Mutating a nanobody against a Mycolicibacterium STAS domain protein

The target is a STAS domain-containing protein from Mycolicibacterium: MHWGRTGVLVSVAGRINAANADRFISRVHCAACGDWLVVDVTALESIDNSGISALDAINIRCERIGVRWALVAGDVVQHAVRHCGLNTVVPISASLTEALVSVQGHPSRQ

The starting nanobody, numbered sequentially along its chain: QVQLVESGGGLVQAGGSLRLSCAASGRTSSIFAMGWFRQAPGKEREFVAAILWSSGSTYYADSVKGRFTISRDNAKNTVYLQMNSLKPEDTAVYYCAASTDNPLFINTPESWDYWGQGTQVTVSS

Computed backbone of the complex, before any changes:
Amino acid sequence: MHWGRTGVLVSVAGRINAANADRFISRVHCAACGDWLVVDVTALESIDNSGISALDAINIRCERIGVRWALVAGDVVQHAVRHCGLNTVVPISASLTEALVSVQGHPSRQ
Amino acid sequence: QVQLVESGGGLVQAGGSLRLSCAASGRTSSIFAMGWFRQAPGKEREFVAAILWSSGSTYYADSVKGRFTISRDNAKNTVYLQMNSLKPEDTAVYYCAASTDNPLFINTPESWDYWGQGTQVTVSS
């Protein structure tokens, strides 16, 4: 399926941990079939180190295949990403609106 | 193995309210989450709301936040969608959905294993 200048928004629920991190990566991989991807984890109950590693893997793949993506995260996930040193690598947005502008419009310089 | 039956749809004026119900039967002990999607003519099925069975956590599409409330009655294996402040753009067939595993992507129809037949909601101006 070709999205053209399209993409998808996925909203992640529940917990991301070692038990489902590979499934999470696989689902994001399949969703990254268009020009952009927004992964909204603001309502996620929890994320552990396996989940943070999954976000890193997602970023590496999106860069490799040229998909513009953003992670929409609340304070808990932002803190976890920062603690693991990934806050300058994973493209985090504080709101869905900010993320959608970033991936659908001209690239943000910020 | 799980059957879902929606009820409560109908015609309502803008600004009005409706309450949808979805009764689950069959192997209901296997249910991880239940939710609601809607489909307007010529559009793709879109996420409305969901509730995780074990945690009780609720999730809403931005377009319905503050107006719609999902709830469940554990004893009846039933979920409800209370729809307030209805708008003509809420007109759609509303589908109940259930999953037997963490859907992960709560807002994608592909994450959901079982579907009801749908109930029509029409909001007149």

All structures and changes in binding described here are predictions, not measurements.

The first candidate puts glutamine in place of Asp101 and tyrosine in place of Phe105, both in the nanobody's CDR3, and is predicted to bind far worse. In the starting design, our template for now, Asp101 forms a salt bridge with the target's Arg23, while Phe105 nestles among its Val10, Val12, Phe24, Arg27 and Val28. The candidate has no reliable pose, so either the lost charge or the added hydroxyl could be responsible.

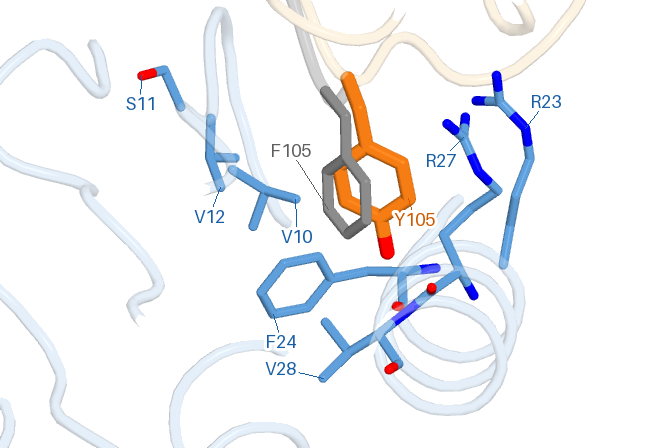
Tyrosine in place of Phe105, overlaid on the template's pose near target Val10, Phe24 and Val28, with the old side chain gray, the new one orange and target residues blue. Here and below, any dashes link polar atoms that lie close in one sampled model; the text goes by what most predictions agree on, which may be fewer bonds.

Tyrosine in place of Asp101, with glycine in place of Asn107, also ranks far lower and cannot be placed with confidence. Asn107 hydrogen-bonds to the backbone of the target's Leu9 and Ser11, along a strand. Glycine has no side chain to offer there, though the salt bridge at 101 is given up too.

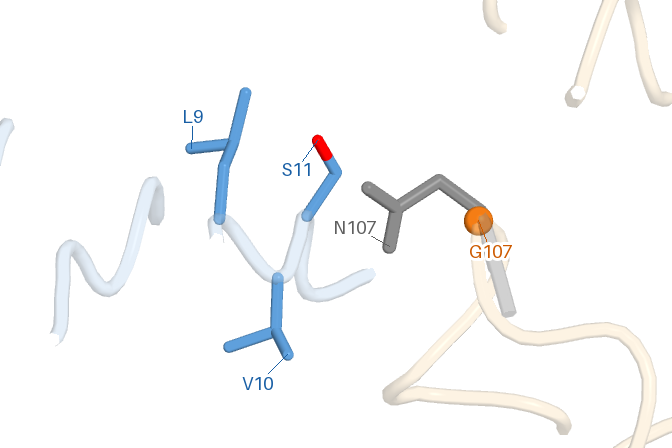
Glycine in place of Asn107, overlaid on the template's pose beside target Leu9, Val10 and Ser11.

In CDR2, leucine in place of Ser57 is expected to hurt. The serine hydrogen-bonds to the target's Glu45, and a hydrocarbon side chain probably suits this polar spot poorly, although the new pose is too uncertain to tell.

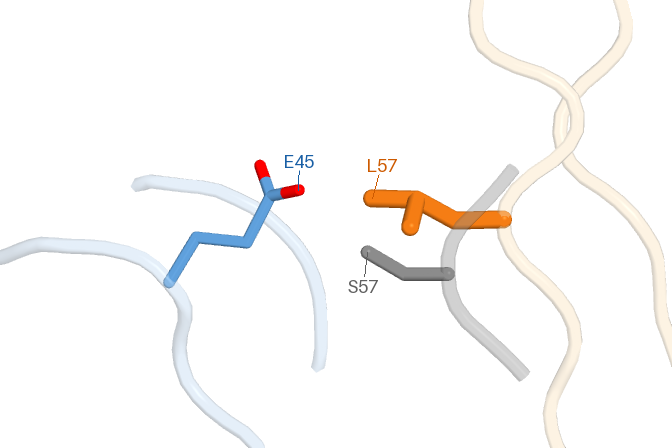
Leucine in place of Ser57, with target Glu45.

Leucine in place of Thr108, together with tyrosine in place of Trp112, is computed to be favorable and becomes the template. Position 108 trades a hydrogen bond to the target's Arg27 for nonpolar contact with its Val10. Neither residue at 112 keeps hold of the target, so the leucine is the likelier cause, but it is not tested alone.

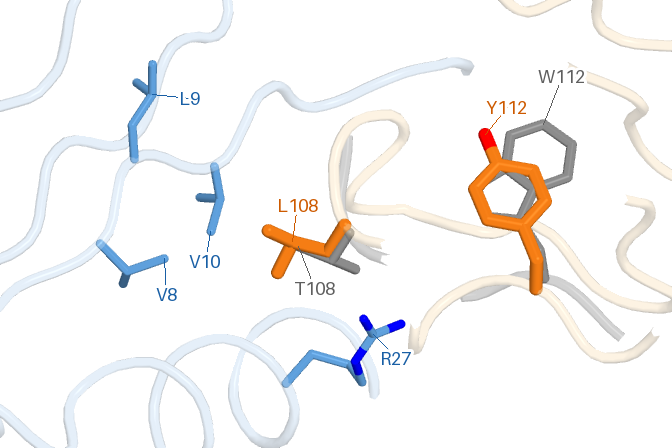
Leucine in place of Thr108 and tyrosine in place of Trp112, with target Val10 and Arg27.

With glutamate in place of Asn102 and aspartate in place of Ser111, the next candidate is a far better predicted binder, and both mutations are kept. Asn102 offered only a backbone hydrogen bond to the target's Arg23, whereas Glu102 reaches its Arg15, forming a salt bridge and a hydrogen bond to that residue's backbone. At 111, a hydrogen bond to the target's Arg27 becomes a salt bridge. Matching acids to this arginine-rich face plausibly explains the gain, helped by new contacts between the binder's Pro103 and target Val12 and Ile16.

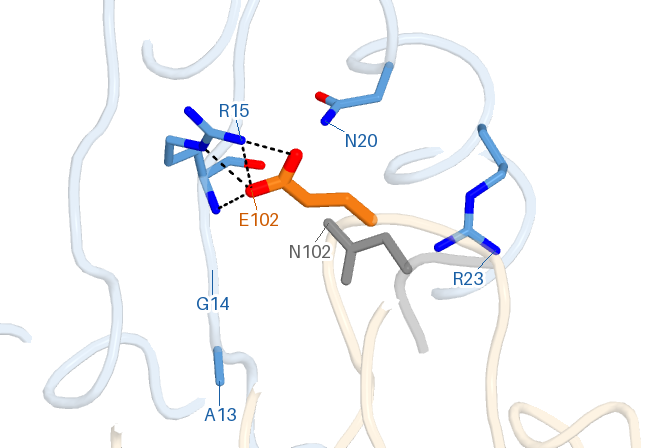
Glutamate in place of Asn102, with target Arg15, Asn20 and Arg23.

Arginine in place of Ser57, with valine in place of Pro103, ranks lower. The arginine loses the hydrogen bond to target Glu45 and only grazes Thr42 and Ala43. Proline lies against the target's Val12, Ile16, Asn20 and Phe24, but valine keeps just Asn20, so both sites give something up.

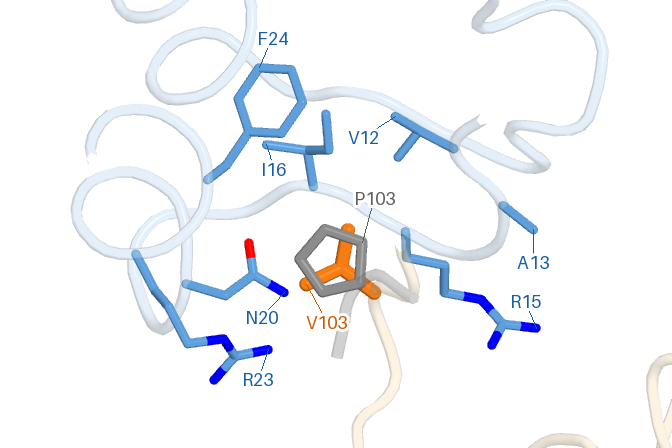
Valine in place of Pro103, with target Val12, Ile16, Asn20 and Phe24.

Tyrosine in place of Glu102 and glutamate in place of Asp111 are together computed to be strongly unfavorable. The longer acid at 111 still pairs with target Arg27, while the tyrosine rests against target Arg15 without a salt bridge. That points to the missing charge at 102, without proving it.

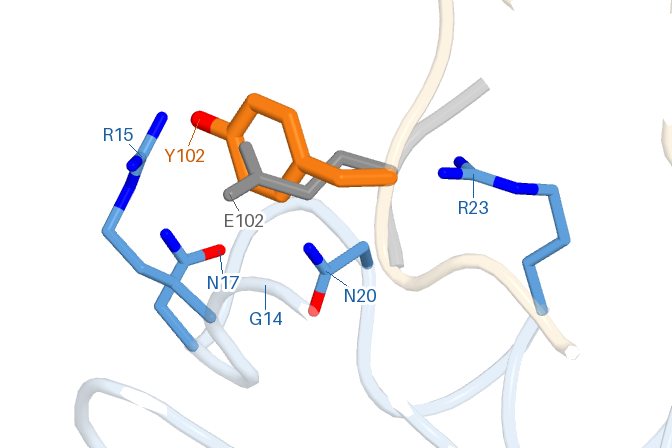
Tyrosine in place of Glu102, with target Arg15, Asn20 and Arg23.

A candidate with valine in place of both Pro103 and Phe105 is predicted to bind worse. This time Val103 keeps most of proline's neighbors, but Val105 touches only the target's Val10 and Phe24, losing Arg27 and Val28. It seems too short to span the gap from strand to helix.

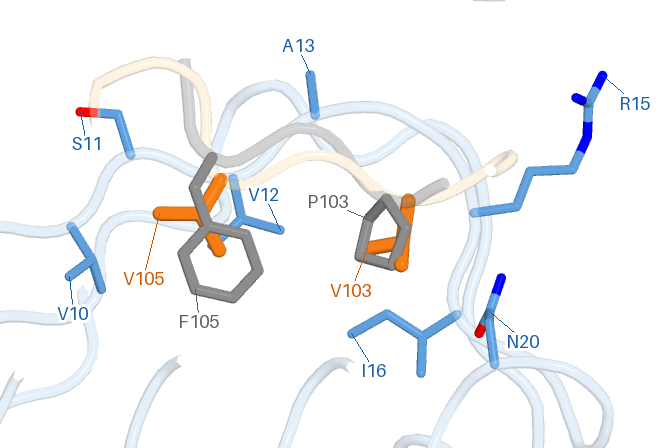
Valines in place of Pro103 and Phe105, with target Val10, Val12, Ile16 and Asn20.

Threonine in place of Pro103, with isoleucine in place of Asn107, makes a much poorer predicted binder with no dependable pose. One mutation brings a hydroxyl to a largely nonpolar patch, and the other removes an amide suited to bonding with the target's backbone. Either could be costly.

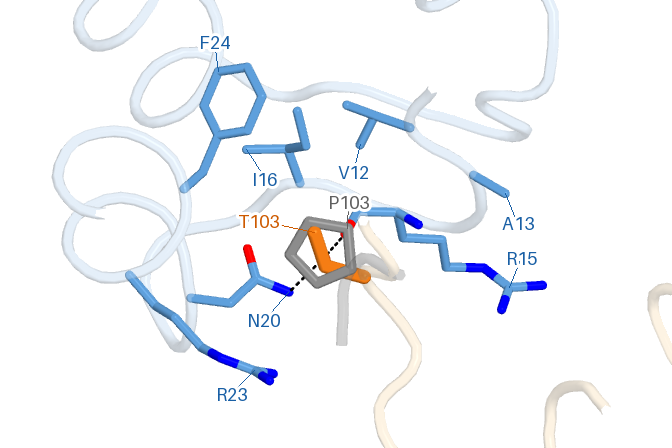
Threonine in place of Pro103, with target Val12, Ile16 and Phe24.

Arginine in place of Ser55, in CDR2, ranks lower. One might expect a salt bridge with the target's Glu45, but the arginine finds no lasting partner and the serine's hydrogen bond to that glutamate is lost. The binder's Glu102 also loosens its hold on target Arg15.

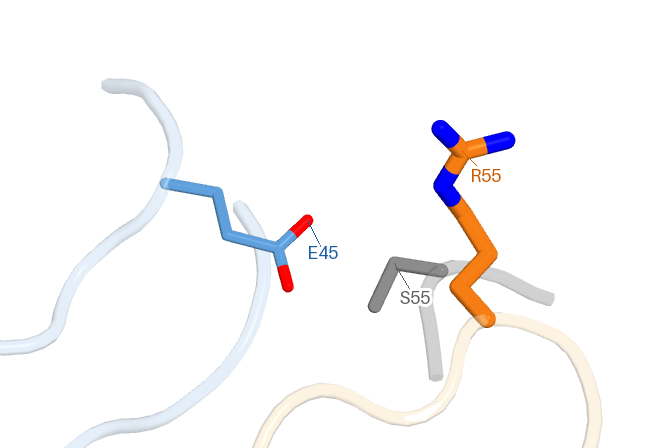
Arginine in place of Ser55, with target Glu45.

Serine in place of Tyr59, serine in place of Glu102 and aspartate in place of Pro103 are jointly expected to hurt badly. No trustworthy pose emerges. The mutations remove a ring lying on the target's Ala13 and Ala43, remove the acid facing its Arg15, and put a charge beside its nonpolar Val12, Ile16 and Phe24. Their effects cannot be separated.

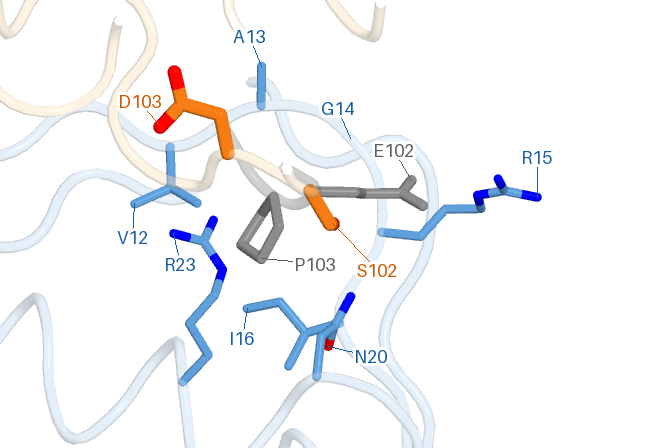
Aspartate in place of Pro103 and serine in place of Glu102, overlaid on the template's pose near target Arg15, Ile16 and Arg23.

Methionine in place of Pro103 is predicted to bind better, and the template takes it on. It keeps proline's contacts with the target's Val12, Ile16, Asn20 and Phe24, and adds both packing and a backbone hydrogen bond with Arg23. A long, flexible, nonpolar side chain seems to fill this site well. Next door, Glu102 rearranges to bond with target Asn17 and, backbone to backbone, with Arg15.

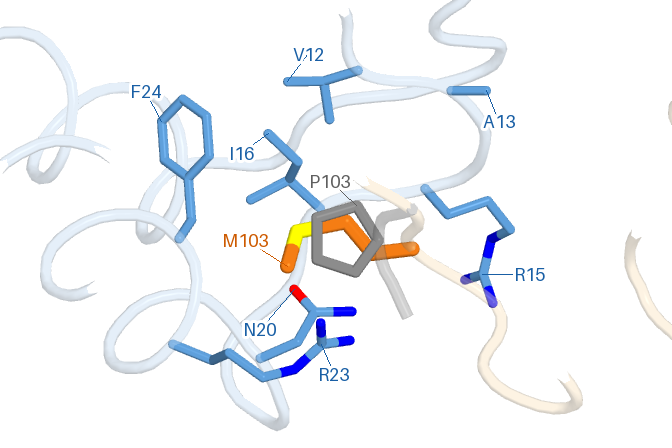
Methionine in place of Pro103, with target Val12, Ile16, Arg23 and Phe24.

Phenylalanine in place of Met103, with asparagine in place of Asp111, is computed to be unfavorable. The rigid ring reaches the target's Arg27 but loses Val12 and the backbone bond to Arg23. Asp111 by now pairs with both of those arginines, whereas neutral asparagine manages only a hydrogen bond to Arg27. Shape and charge may both count.

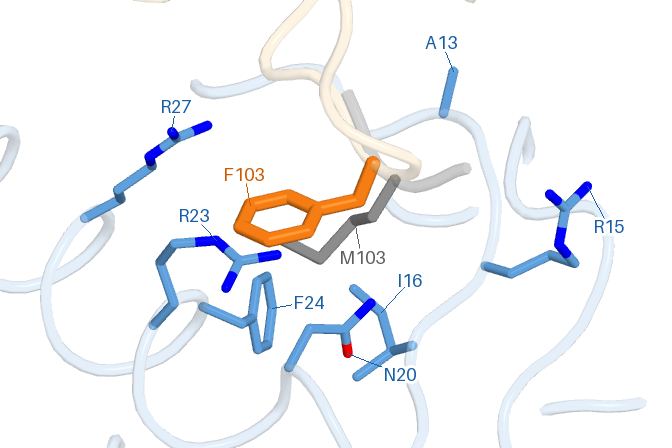
Phenylalanine in place of Met103, with target Ile16, Arg23, Phe24 and Arg27.

Arginine in place of Phe32 in CDR1, arginine in place of Ser57 and phenylalanine in place of Tyr59 together rank higher, and all enter the template. Position 32 gives up its contacts with target Ala13 and Gly14, while 59 stays on Ala43. The visible gain is at 57, where serine had lost its partner and arginine now hydrogen-bonds to the side chain and backbone of target Thr42 and rests on Ala43. Arg57 hardly engaged in the earlier candidate with Val103, so any benefit probably depends on its surroundings.

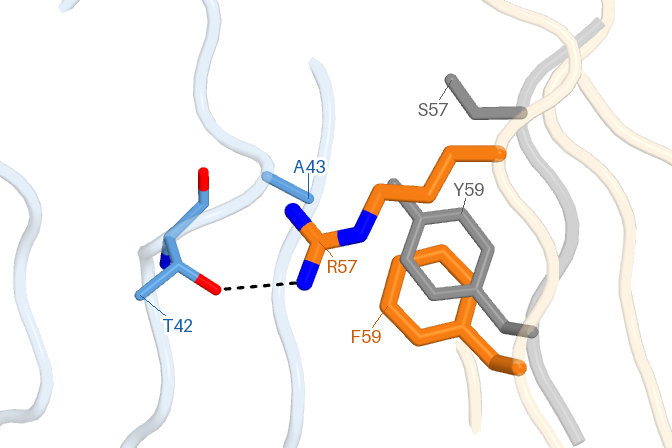
Arginine in place of Ser57 and phenylalanine in place of Tyr59, with target Thr42 and Ala43.

Tyrosine in place of Phe105, now on its own, is predicted to bind far worse. The ring keeps all its neighbors and even adds a hydrogen bond to the backbone of target Phe24, so the contacts do not explain the loss. Perhaps burying a hydroxyl in this snug, greasy site costs more than the bond repays.

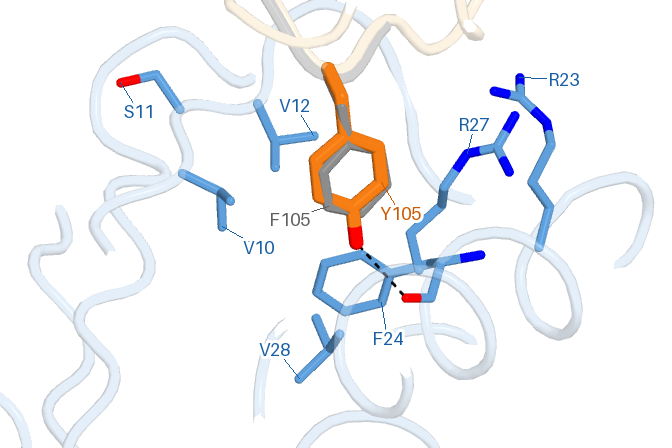
Tyrosine in place of Phe105, with target Val10, Val12, Phe24 and Val28.

Restoring serine in place of Arg57 and proline in place of Met103 gives a far poorer predicted binder, and the pose shifts. Serine makes no lasting contact, proline merely brushes target Ala13, and the binder's Asp101 loses its salt bridge to target Arg23. The two replaced residues appear, between them, to hold the nanobody in register.

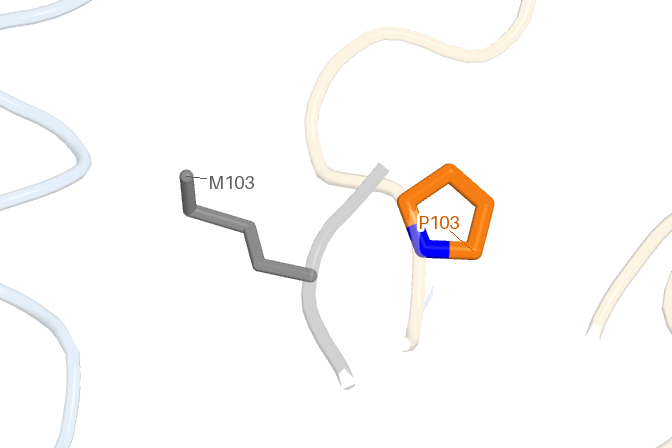
Proline in place of Met103, with the old binder overlaid on the new pose and no target residue near enough to draw.

Serine in place of Leu104, with phenylalanine in place of Ile106, ranks much lower. Both positions keep their backbone hydrogen bonds, to target Ala13 and Ser11 respectively, and the ring adds contact with Val12. Arg57 drops a bond to target Thr42, but the contacts hardly account for so large a loss.

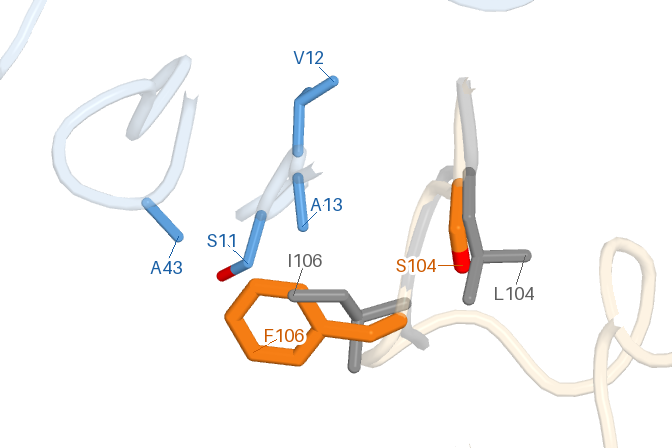
Serine in place of Leu104 and phenylalanine in place of Ile106, with target Ser11, Val12 and Ala13.

Phenylalanine in place of Leu52, with histidine in place of Arg57, is expected to hurt. The ring at 52 extends from target Ala13 to Gly14, but histidine loses arginine's hold on Thr42 and Ala43, probably for lack of reach.

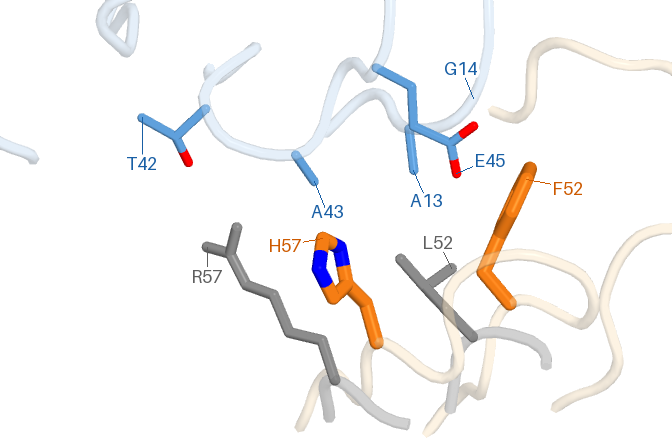
Phenylalanine in place of Leu52 and histidine in place of Arg57, with target Ala13, Gly14, Thr42 and Ala43.

The best design is therefore the template carrying Arg32, Arg57, Phe59, Glu102, Met103, Leu108, Asp111 and Tyr112. It has a confidently modelled interface and is predicted to bind far better than the starting nanobody.

Its sequence is: QVQLVESGGGLVQAGGSLRLSCAASGRTSSIRAMGWFRQAPGKEREFVAAILWSSGRTFYADSVKGRFTISRDNAKNTVYLQMNSLKPEDTAVYYCAASTDEMLFINLPEDYDYWGQGTQVTVSS

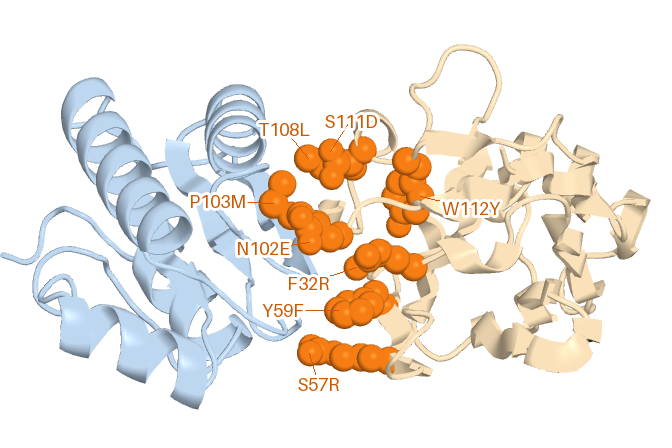
The final complex, with the target pale blue, the binder pale orange and side chains that differ from the start as orange spheres.

Against this target, the predictions favor a CDR3 that runs along the strand from Leu9 to Ala13, hydrogen-bonding through the backbones of binder Leu104 and Ile106 and through Asn107. Between that strand and the target's helix, they favor nonpolar side chains: flexible methionine at 103, phenylalanine at 105 and probably leucine at 108. Around this core they favor acids at 101, 102 and 111, facing the target's Arg23, its Arg15 to Asn17 loop and Arg27. In CDR2, Arg57 appears useful when it can reach target Thr42.

The clearest thing to avoid is tyrosine at 105, while leucine at 57 and arginine at 55 are also predicted to hurt on their own. On the weaker evidence of combined mutations, the predictions disfavor removing the acids, placing small or polar side chains in the nonpolar core, and replacing Asn107 or the Leu104 and Ile106 pair.